Substitutions in a minibinder against a response regulator receiver protein

A tyrosine on a strand of the target, a response regulator receiver protein from Actinomycetes, offers a binder its ring, its hydroxyl and its backbone. Beside it lie a loop and a helix bearing nonpolar side chains.

Target sequence: MIDPDLVLVVEDSDEDVEAISRAIGRSHPQVRLEFLRSGAEVRSRLTAPGATLPGLMLLDLNMPGEGGLDVIKQVRAEPGLPALILVVFTSSEAQAEADACYAAGADSYIYKPVNFALFRTVLQQTLDYWRSRL

Starting binder, 88 residues: NDEEEEEDEAILNDYERQLREIREKADPELAKIIDKLLSFVEAGREGEFAEYVEEIQSKLFPFYSRLGQYLYNVIIRILELFARKAEQ

Co-folded model of the target and the binder:
Amino acid sequence: MIDPDLVLVVEDSDEDVEAISRAIGRSHPQVRLEFLRSGAEVRSRLTAPGATLPGLMLLDLNMPGEGGLDVIKQVRAEPGLPALILVVFTSSEAQAEADACYAAGADSYIYKPVNFALFRTVLQQTLDYWRSRL
Amino acid sequence: NDEEEEEDEAILNDYERQLREIREKADPELAKIIDKLLSFVEAGREGEFAEYVEEIQSKLFPFYSRLGQYLYNVIIRILELFARKAEQ
Repeated sequence: MIDPDLVLVVEDSDEDVEAISRAIGRSHPQVRLEFLRSGAEVRSRLTAPGATLPGLMLLDLNMPGEGGLDVIKQVRAEPGLPALILVVFTSSEAQAEADACYAAGADSYIYKPVNFALFRTVLQQTLDYWRSRL
Repeated sequence: NDEEEEEDEAILNDYERQLREIREKADPELAKIIDKLLSFVEAGREGEFAEYVEEIQSKLFPFYSRLGQYLYNVIIRILELFARKAEQ
């Protein structure tokens, strides 16, 4: 039901999709990445009959349309979903936004660096930490 | 340019303030780490800051508490600022 090697990434930026793919593909070749380009797709993806659930979700808050905070609330309120590991990975610097994400049920709130070397390191460490908790 | 340097200095001052806020809530072991980070920032020893972070990251890695995650985010933002300055 939960696949510990599946990471569901909610990200609408082509640049970040490519960066995440490269960083994880090198460091964690066993990990399968699935990308959703909109928060609106998350509920239907997780609740589809026979859906394989991710061991970890990465969620960017900076997306058009439905806000990332609303996605967190939807996932945590969904009846019958297990408590999926939900990591916010976003360029937002606001502590108040981080606090709201934790209150809504996020497991981590991680600042997304612009510098690619740091971006890669942060992402790899995040995956190492949370995957060890599966 | 001078405007960019002033903005960077103001940003760094705000990150220093955030480190001090975290320090006020930190246990003694974490507070010692933060004091060392602040000493490097205040002295302009950017390379030593980066080396120290690399040395302690597994020990301090912040996923064990919300305060640790907040500290981690501030540290990364400081490293990013130093990297941007070095490219200028």

The binder meets this tyrosine, Tyr111, with its fourth helix. All structures and effects reported here are computed predictions, not measurements. Each design is compared with the incumbent, the best design so far, and a substitution carries forward only if its design becomes the incumbent.

(1) The first design has leucine in place of Glu80 on helix 4. The glutamate hydrogen-bonds to target Tyr111 and the backbone of Val114 and Asn115, and lies against Pro113. Introduced into the binder, leucine compromises predicted affinity. No reliable bound arrangement emerges, plausibly because leucine cannot make those hydrogen bonds.

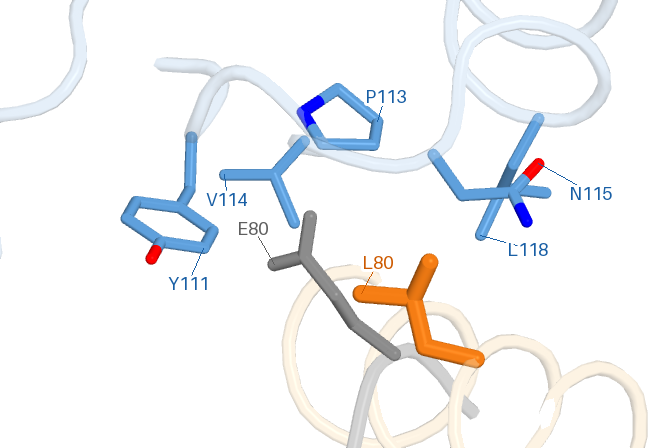
Leucine (orange) in place of Glu80 (gray), with target Tyr111, Pro113, Val114, Asn115 and Leu118 in blue. The close-ups each come from a single predicted structure, whose polar contacts are dashed; the text counts only contacts that most of the models share.

(2) Valine stands in place of Arg77, a helix 4 residue that rests on target Tyr111 and forms a salt bridge with Glu93. The computed consequence is that binding holds. Valine touches both residues without the charge pair, so the salt bridge appears dispensable.

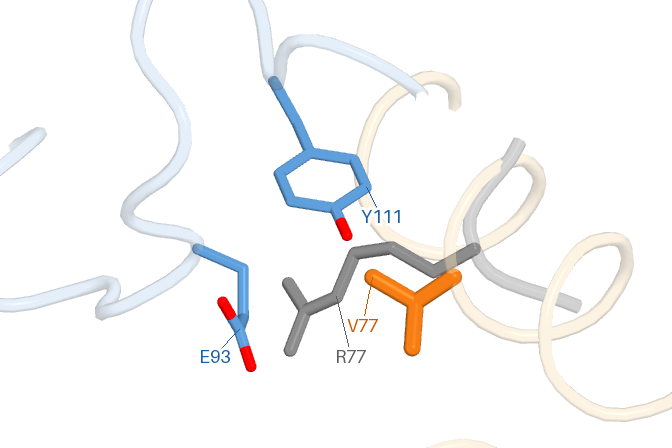
Valine in place of Arg77, with target Glu93 and Tyr111.

(3) Histidine takes the place of Tyr64, a loop residue lying against target Tyr129. Engineered into the incumbent, the substitution preserves predicted binding. Histidine only grazes Tyr129, and binder Tyr70 leaves target Gln95, suggesting that neither contact contributes much here.

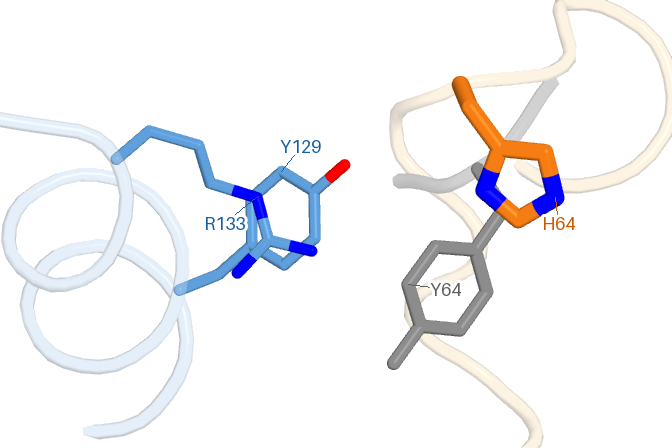
Histidine in place of Tyr64, with target Tyr129 and Arg133.

(4) This design has valine in place of Glu80, the hydrogen-bond partner of target Tyr111 and the adjoining loop. Valine gives a lower predicted affinity. The binder cannot be placed with confidence, probably because a short nonpolar branch offers the loop backbone no partner.

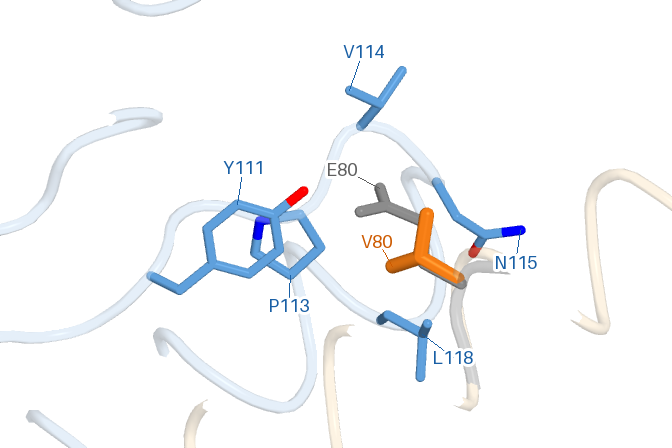
Valine in place of Glu80, overlaid on the earlier pose, with target Tyr111, Val114 and Asn115.

(5) Methionine in place of Glu80 brings a flexible chain to the position contacting target Tyr111 and Pro113 through Asn115. The modelled consequence is that binding worsens. Again no dependable complex results, so matching the reach of glutamate seems insufficient without its polar end.

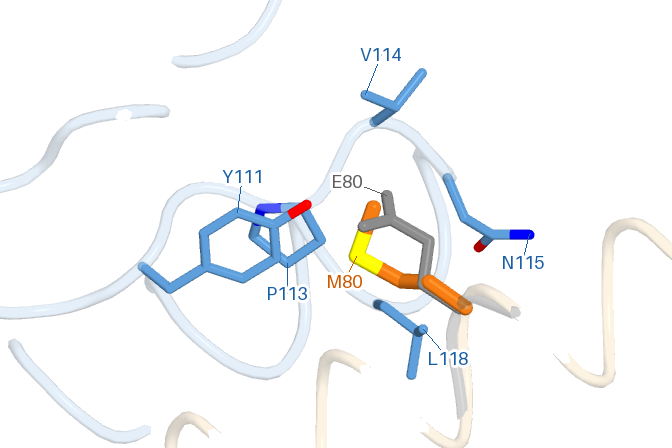
Methionine in place of Glu80, overlaid on the earlier pose, with target Tyr111, Pro113 and Val114.

(6) Arginine stands in place of Tyr72, which leans on target Val122 from helix 4. Built into the incumbent, it is predicted to preserve binding. Arginine merely brushes target Ile110 and Thr126, and binder Phe63 loses contact with both. The ring at position 72 appears unnecessary in this setting.

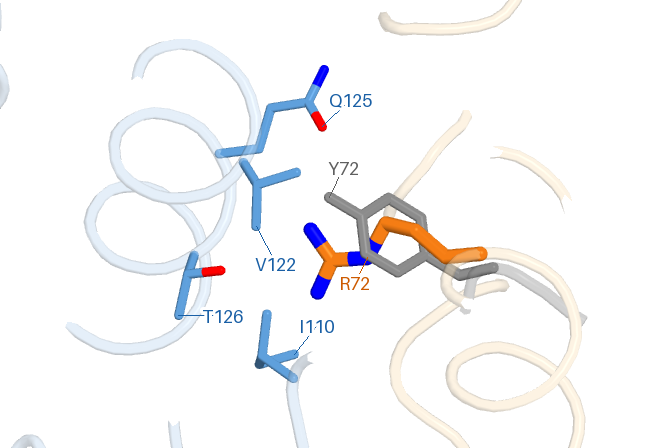
Arginine in place of Tyr72, with target Ile110, Val122, Gln125 and Thr126.

(7) Isoleucine takes the place of Glu80, which both packs against and hydrogen-bonds to target Tyr111 and Val114. Introduced into the binder, it reduces computed affinity. The bound position is uncertain, as with the other nonpolar replacements, pointing to the missing carboxylate as the shared cause.

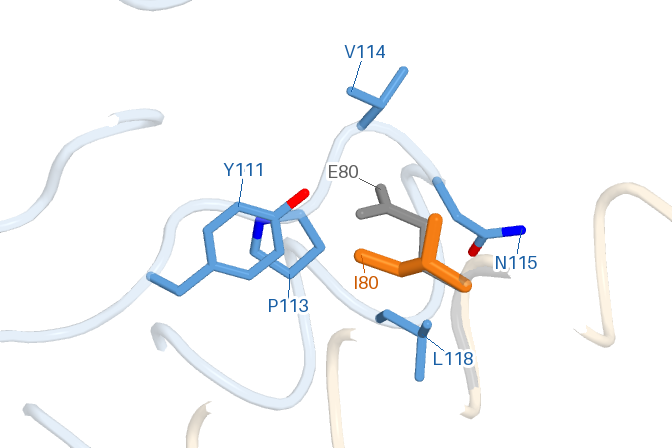
Isoleucine in place of Glu80, overlaid on the earlier pose, with target Tyr111, Val114 and Asn115.

(8) This design has valine in place of Tyr72, the neighbor of target Val122. In the prediction, binding holds. Valine makes no lasting contact, and the binder loses the Gln57 hydrogen bond to target Gln125, along with packing of Phe63 on target Thr126 and of Gln69 on target Tyr102. The contacts do not explain why these losses are tolerated.

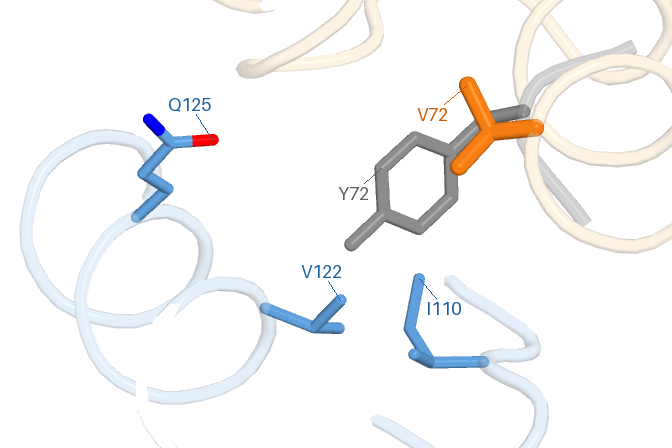
Valine in place of Tyr72, with target Ile110, Val122 and Gln125.

(9) Leucine stands in place of Ile76, a helix 4 residue nestled among target Tyr111, Pro113 and Val122. Engineered into the incumbent, it preserves modelled binding. Leucine retains only Val122, which binder Tyr72 leaves, while binder Asn73 gains contact with target Ile110. This patch seems to accommodate some nonpolar repacking.

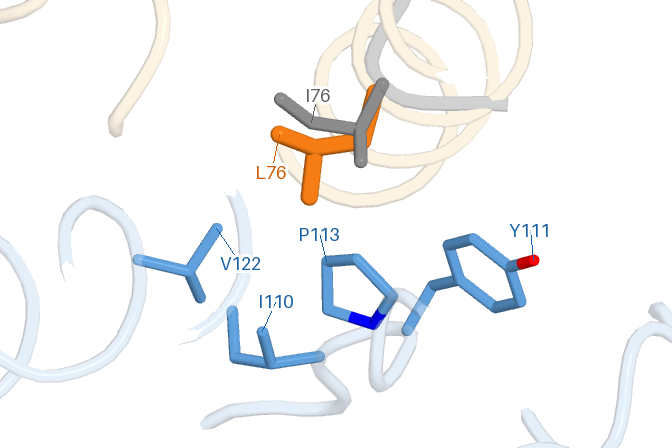
Leucine in place of Ile76, with target Ile110, Tyr111, Pro113 and Val122.

(10) Methionine takes the place of Asn73, whose amide reaches from helix 4 to hydrogen-bond with the target backbone at Tyr109 and Tyr111. The substitution gives a predicted affinity that is conserved. Methionine lies against target Glu93 and Tyr111, while binder Phe63 and Gln69 lose their hydrogen bonds to target Tyr129 and Tyr102, respectively. New packing may offset the polar losses.

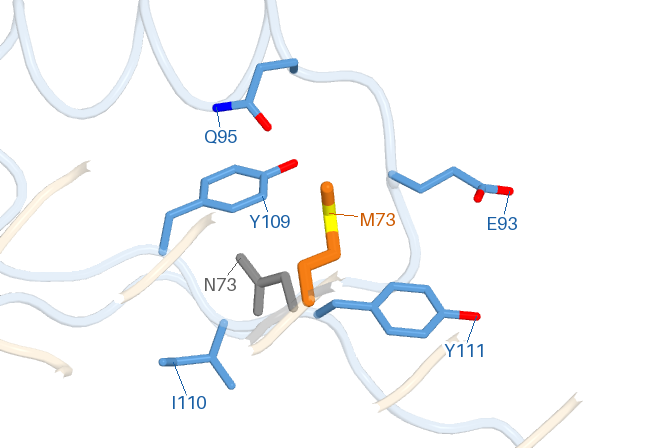
Methionine in place of Asn73, with target Glu93, Tyr109, Ile110 and Tyr111.

(11) Threonine stands in place of Phe63, a loop residue that touches target Ile110, Thr126 and Tyr129 and makes a backbone hydrogen bond to the last. The predicted consequence is that binding improves greatly, and this design replaces the starting binder as incumbent. Threonine itself has no persistent contact. Binder Tyr70 trades target Gln95 for a hydrogen bond to Asp99 and packing on Tyr102, and binder Glu80 settles against target Asn115. Removing the bulky ring may let the binder seat differently.

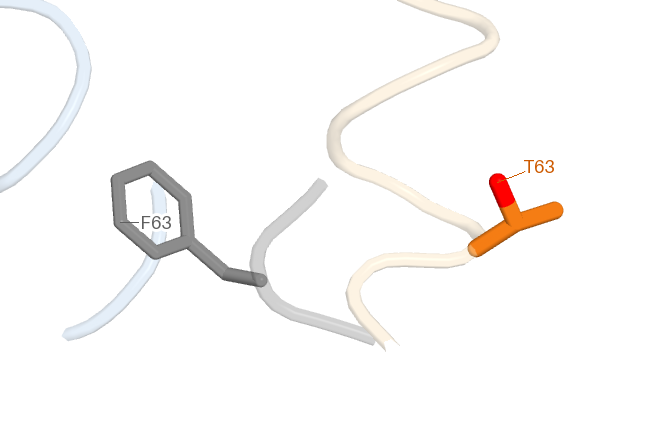
Threonine in place of Phe63, with the old binder overlaid on the new pose and no target residue near enough to draw.

(12) With Thr63 retained, proline takes the place of Arg77, which now touches target Glu93 and Tyr111 without a salt bridge. Engineered into the incumbent, it loosens predicted binding. Proline keeps both contacts and binder Tyr15 gains a hydrogen bond to Glu93, but binder Tyr72 loses one to target Gln125, and binder Gln69 and Glu80 lose some packing. Since valine is tolerated in design 2, distortion of the helix by proline is a likely cause.

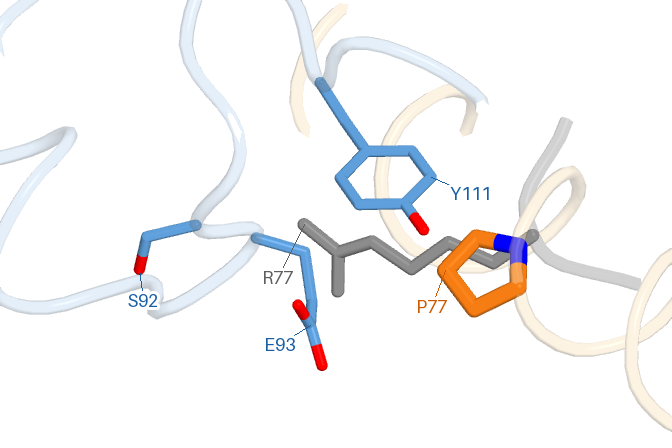
Proline in place of Arg77, with target Ser92, Glu93 and Tyr111.

(13) This design has isoleucine in place of Asn73, which bonds to the target strand's backbone and rests on Ile110 and Tyr111. Introduced into the binder, it severely compromises predicted affinity. No trustworthy arrangement is found. Lost hydrogen bonds may be only part of the reason, given that methionine is tolerated in the starting binder. Branched isoleucine may fit less easily, or this incumbent may depend more on the amide.

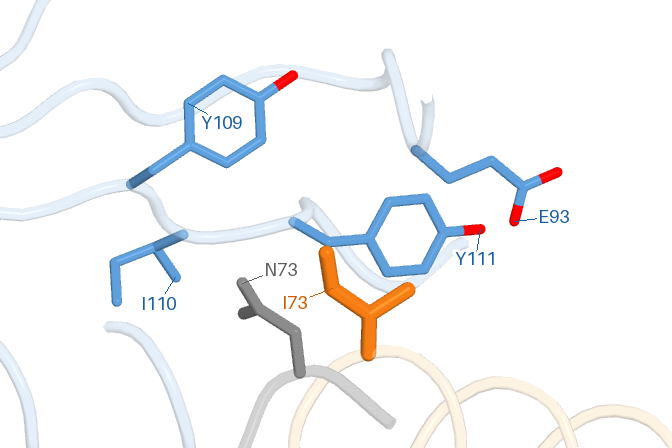
Isoleucine in place of Asn73, with target Glu93, Tyr109, Ile110 and Tyr111.

(14) Aspartate stands in place of Glu80, which now contacts target Tyr111, Pro113, Val114, Asn115 and Leu118. The computed consequence is that binding improves, and the design becomes the incumbent. Aspartate keeps the hydrogen bonds to Tyr111 and the loop backbone. Binder Ala83 takes over the packing on Asn115, and binder Tyr15 hydrogen-bonds to target Glu93. The shorter chain may hold the same carboxylate with less flexibility and allow a closer approach.

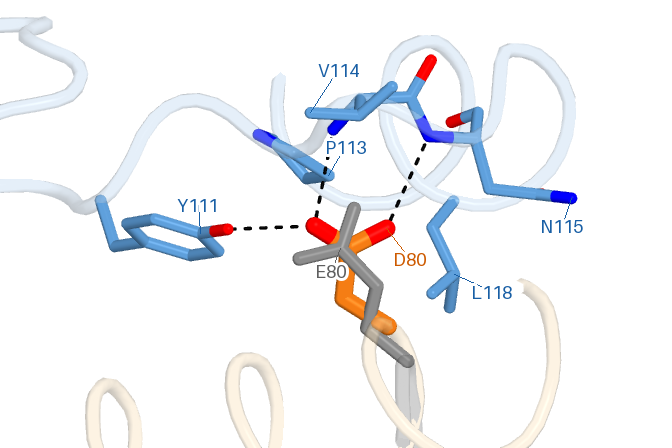
Aspartate in place of Glu80, with target Tyr111, Pro113, Val114, Asn115 and Leu118.

(15) Isoleucine takes the place of Tyr72, which now lies on target Ile110 and Val122 and hydrogen-bonds to Gln125. Built into the incumbent, it greatly loosens predicted binding. Isoleucine finds no stable contact, binder Gln57 loses its bond to Gln125, and binder Tyr70 returns from target Asp99 and Tyr102 to Gln95. Arginine and valine are tolerated here in the starting binder, so the tyrosine probably matters more once the interface has rearranged.

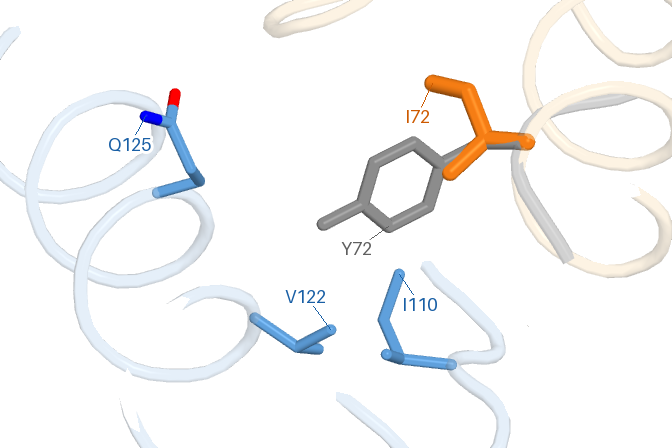
Isoleucine in place of Tyr72, with target Ile110, Val122 and Gln125.

(16) Glutamate stands in place of Pro62, a loop residue with no consistent target contact. It gives a predicted affinity that is essentially unchanged, and the incumbent stays. Glutamate also makes no regular contact, which probably accounts for the result.

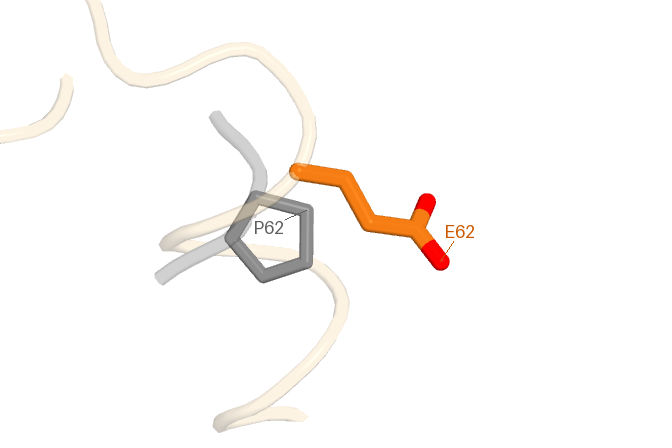
Glutamate in place of Pro62, with no target residue near enough to draw.

The best binder overall is design 14, with threonine in place of Phe63 and aspartate in place of Glu80. Its interface is modelled with confidence, and its predicted binding is far better than that of the starting binder.

Final sequence: NDEEEEEDEAILNDYERQLREIREKADPELAKIIDKLLSFVEAGREGEFAEYVEEIQSKLFPTYSRLGQYLYNVIIRILDLFARKAEQ

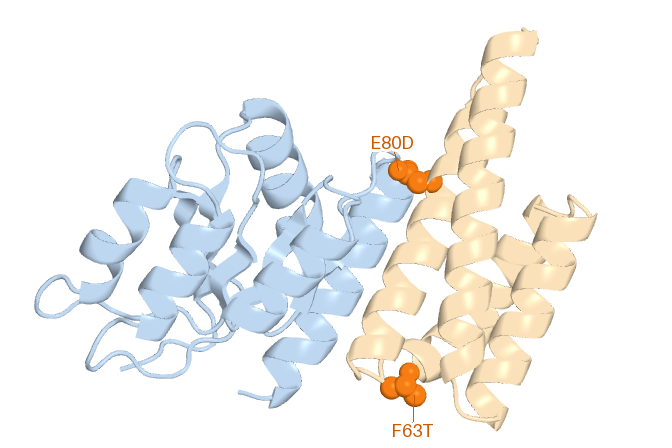
The final complex, with the target pale blue, the binder pale orange and the substituted side chains, Thr63 and Asp80, as orange spheres.

The predictions favor an interface carried by helix 4, with a carboxylate at position 80, preferably aspartate, bonding to target Tyr111 and the backbone of Val114 and Asn115. They favor keeping asparagine at 73 against the target strand and tyrosine at 72 against target Ile110, Val122 and Gln125. Position 76 accepts isoleucine or leucine in the starting binder, where position 77 needs no positive charge. In the loop, threonine is strongly preferred to phenylalanine at 63, and position 62 tolerates glutamate. Aromatic binder residues extend the final interface, with Tyr70 at target Asp99 and Tyr102, and Phe61 and Tyr64 around target Tyr129, although no substitution tests them in that arrangement. The predictions disfavor nonpolar side chains at 80, proline at 77 and, in the rearranged interface, isoleucine at 72 or 73.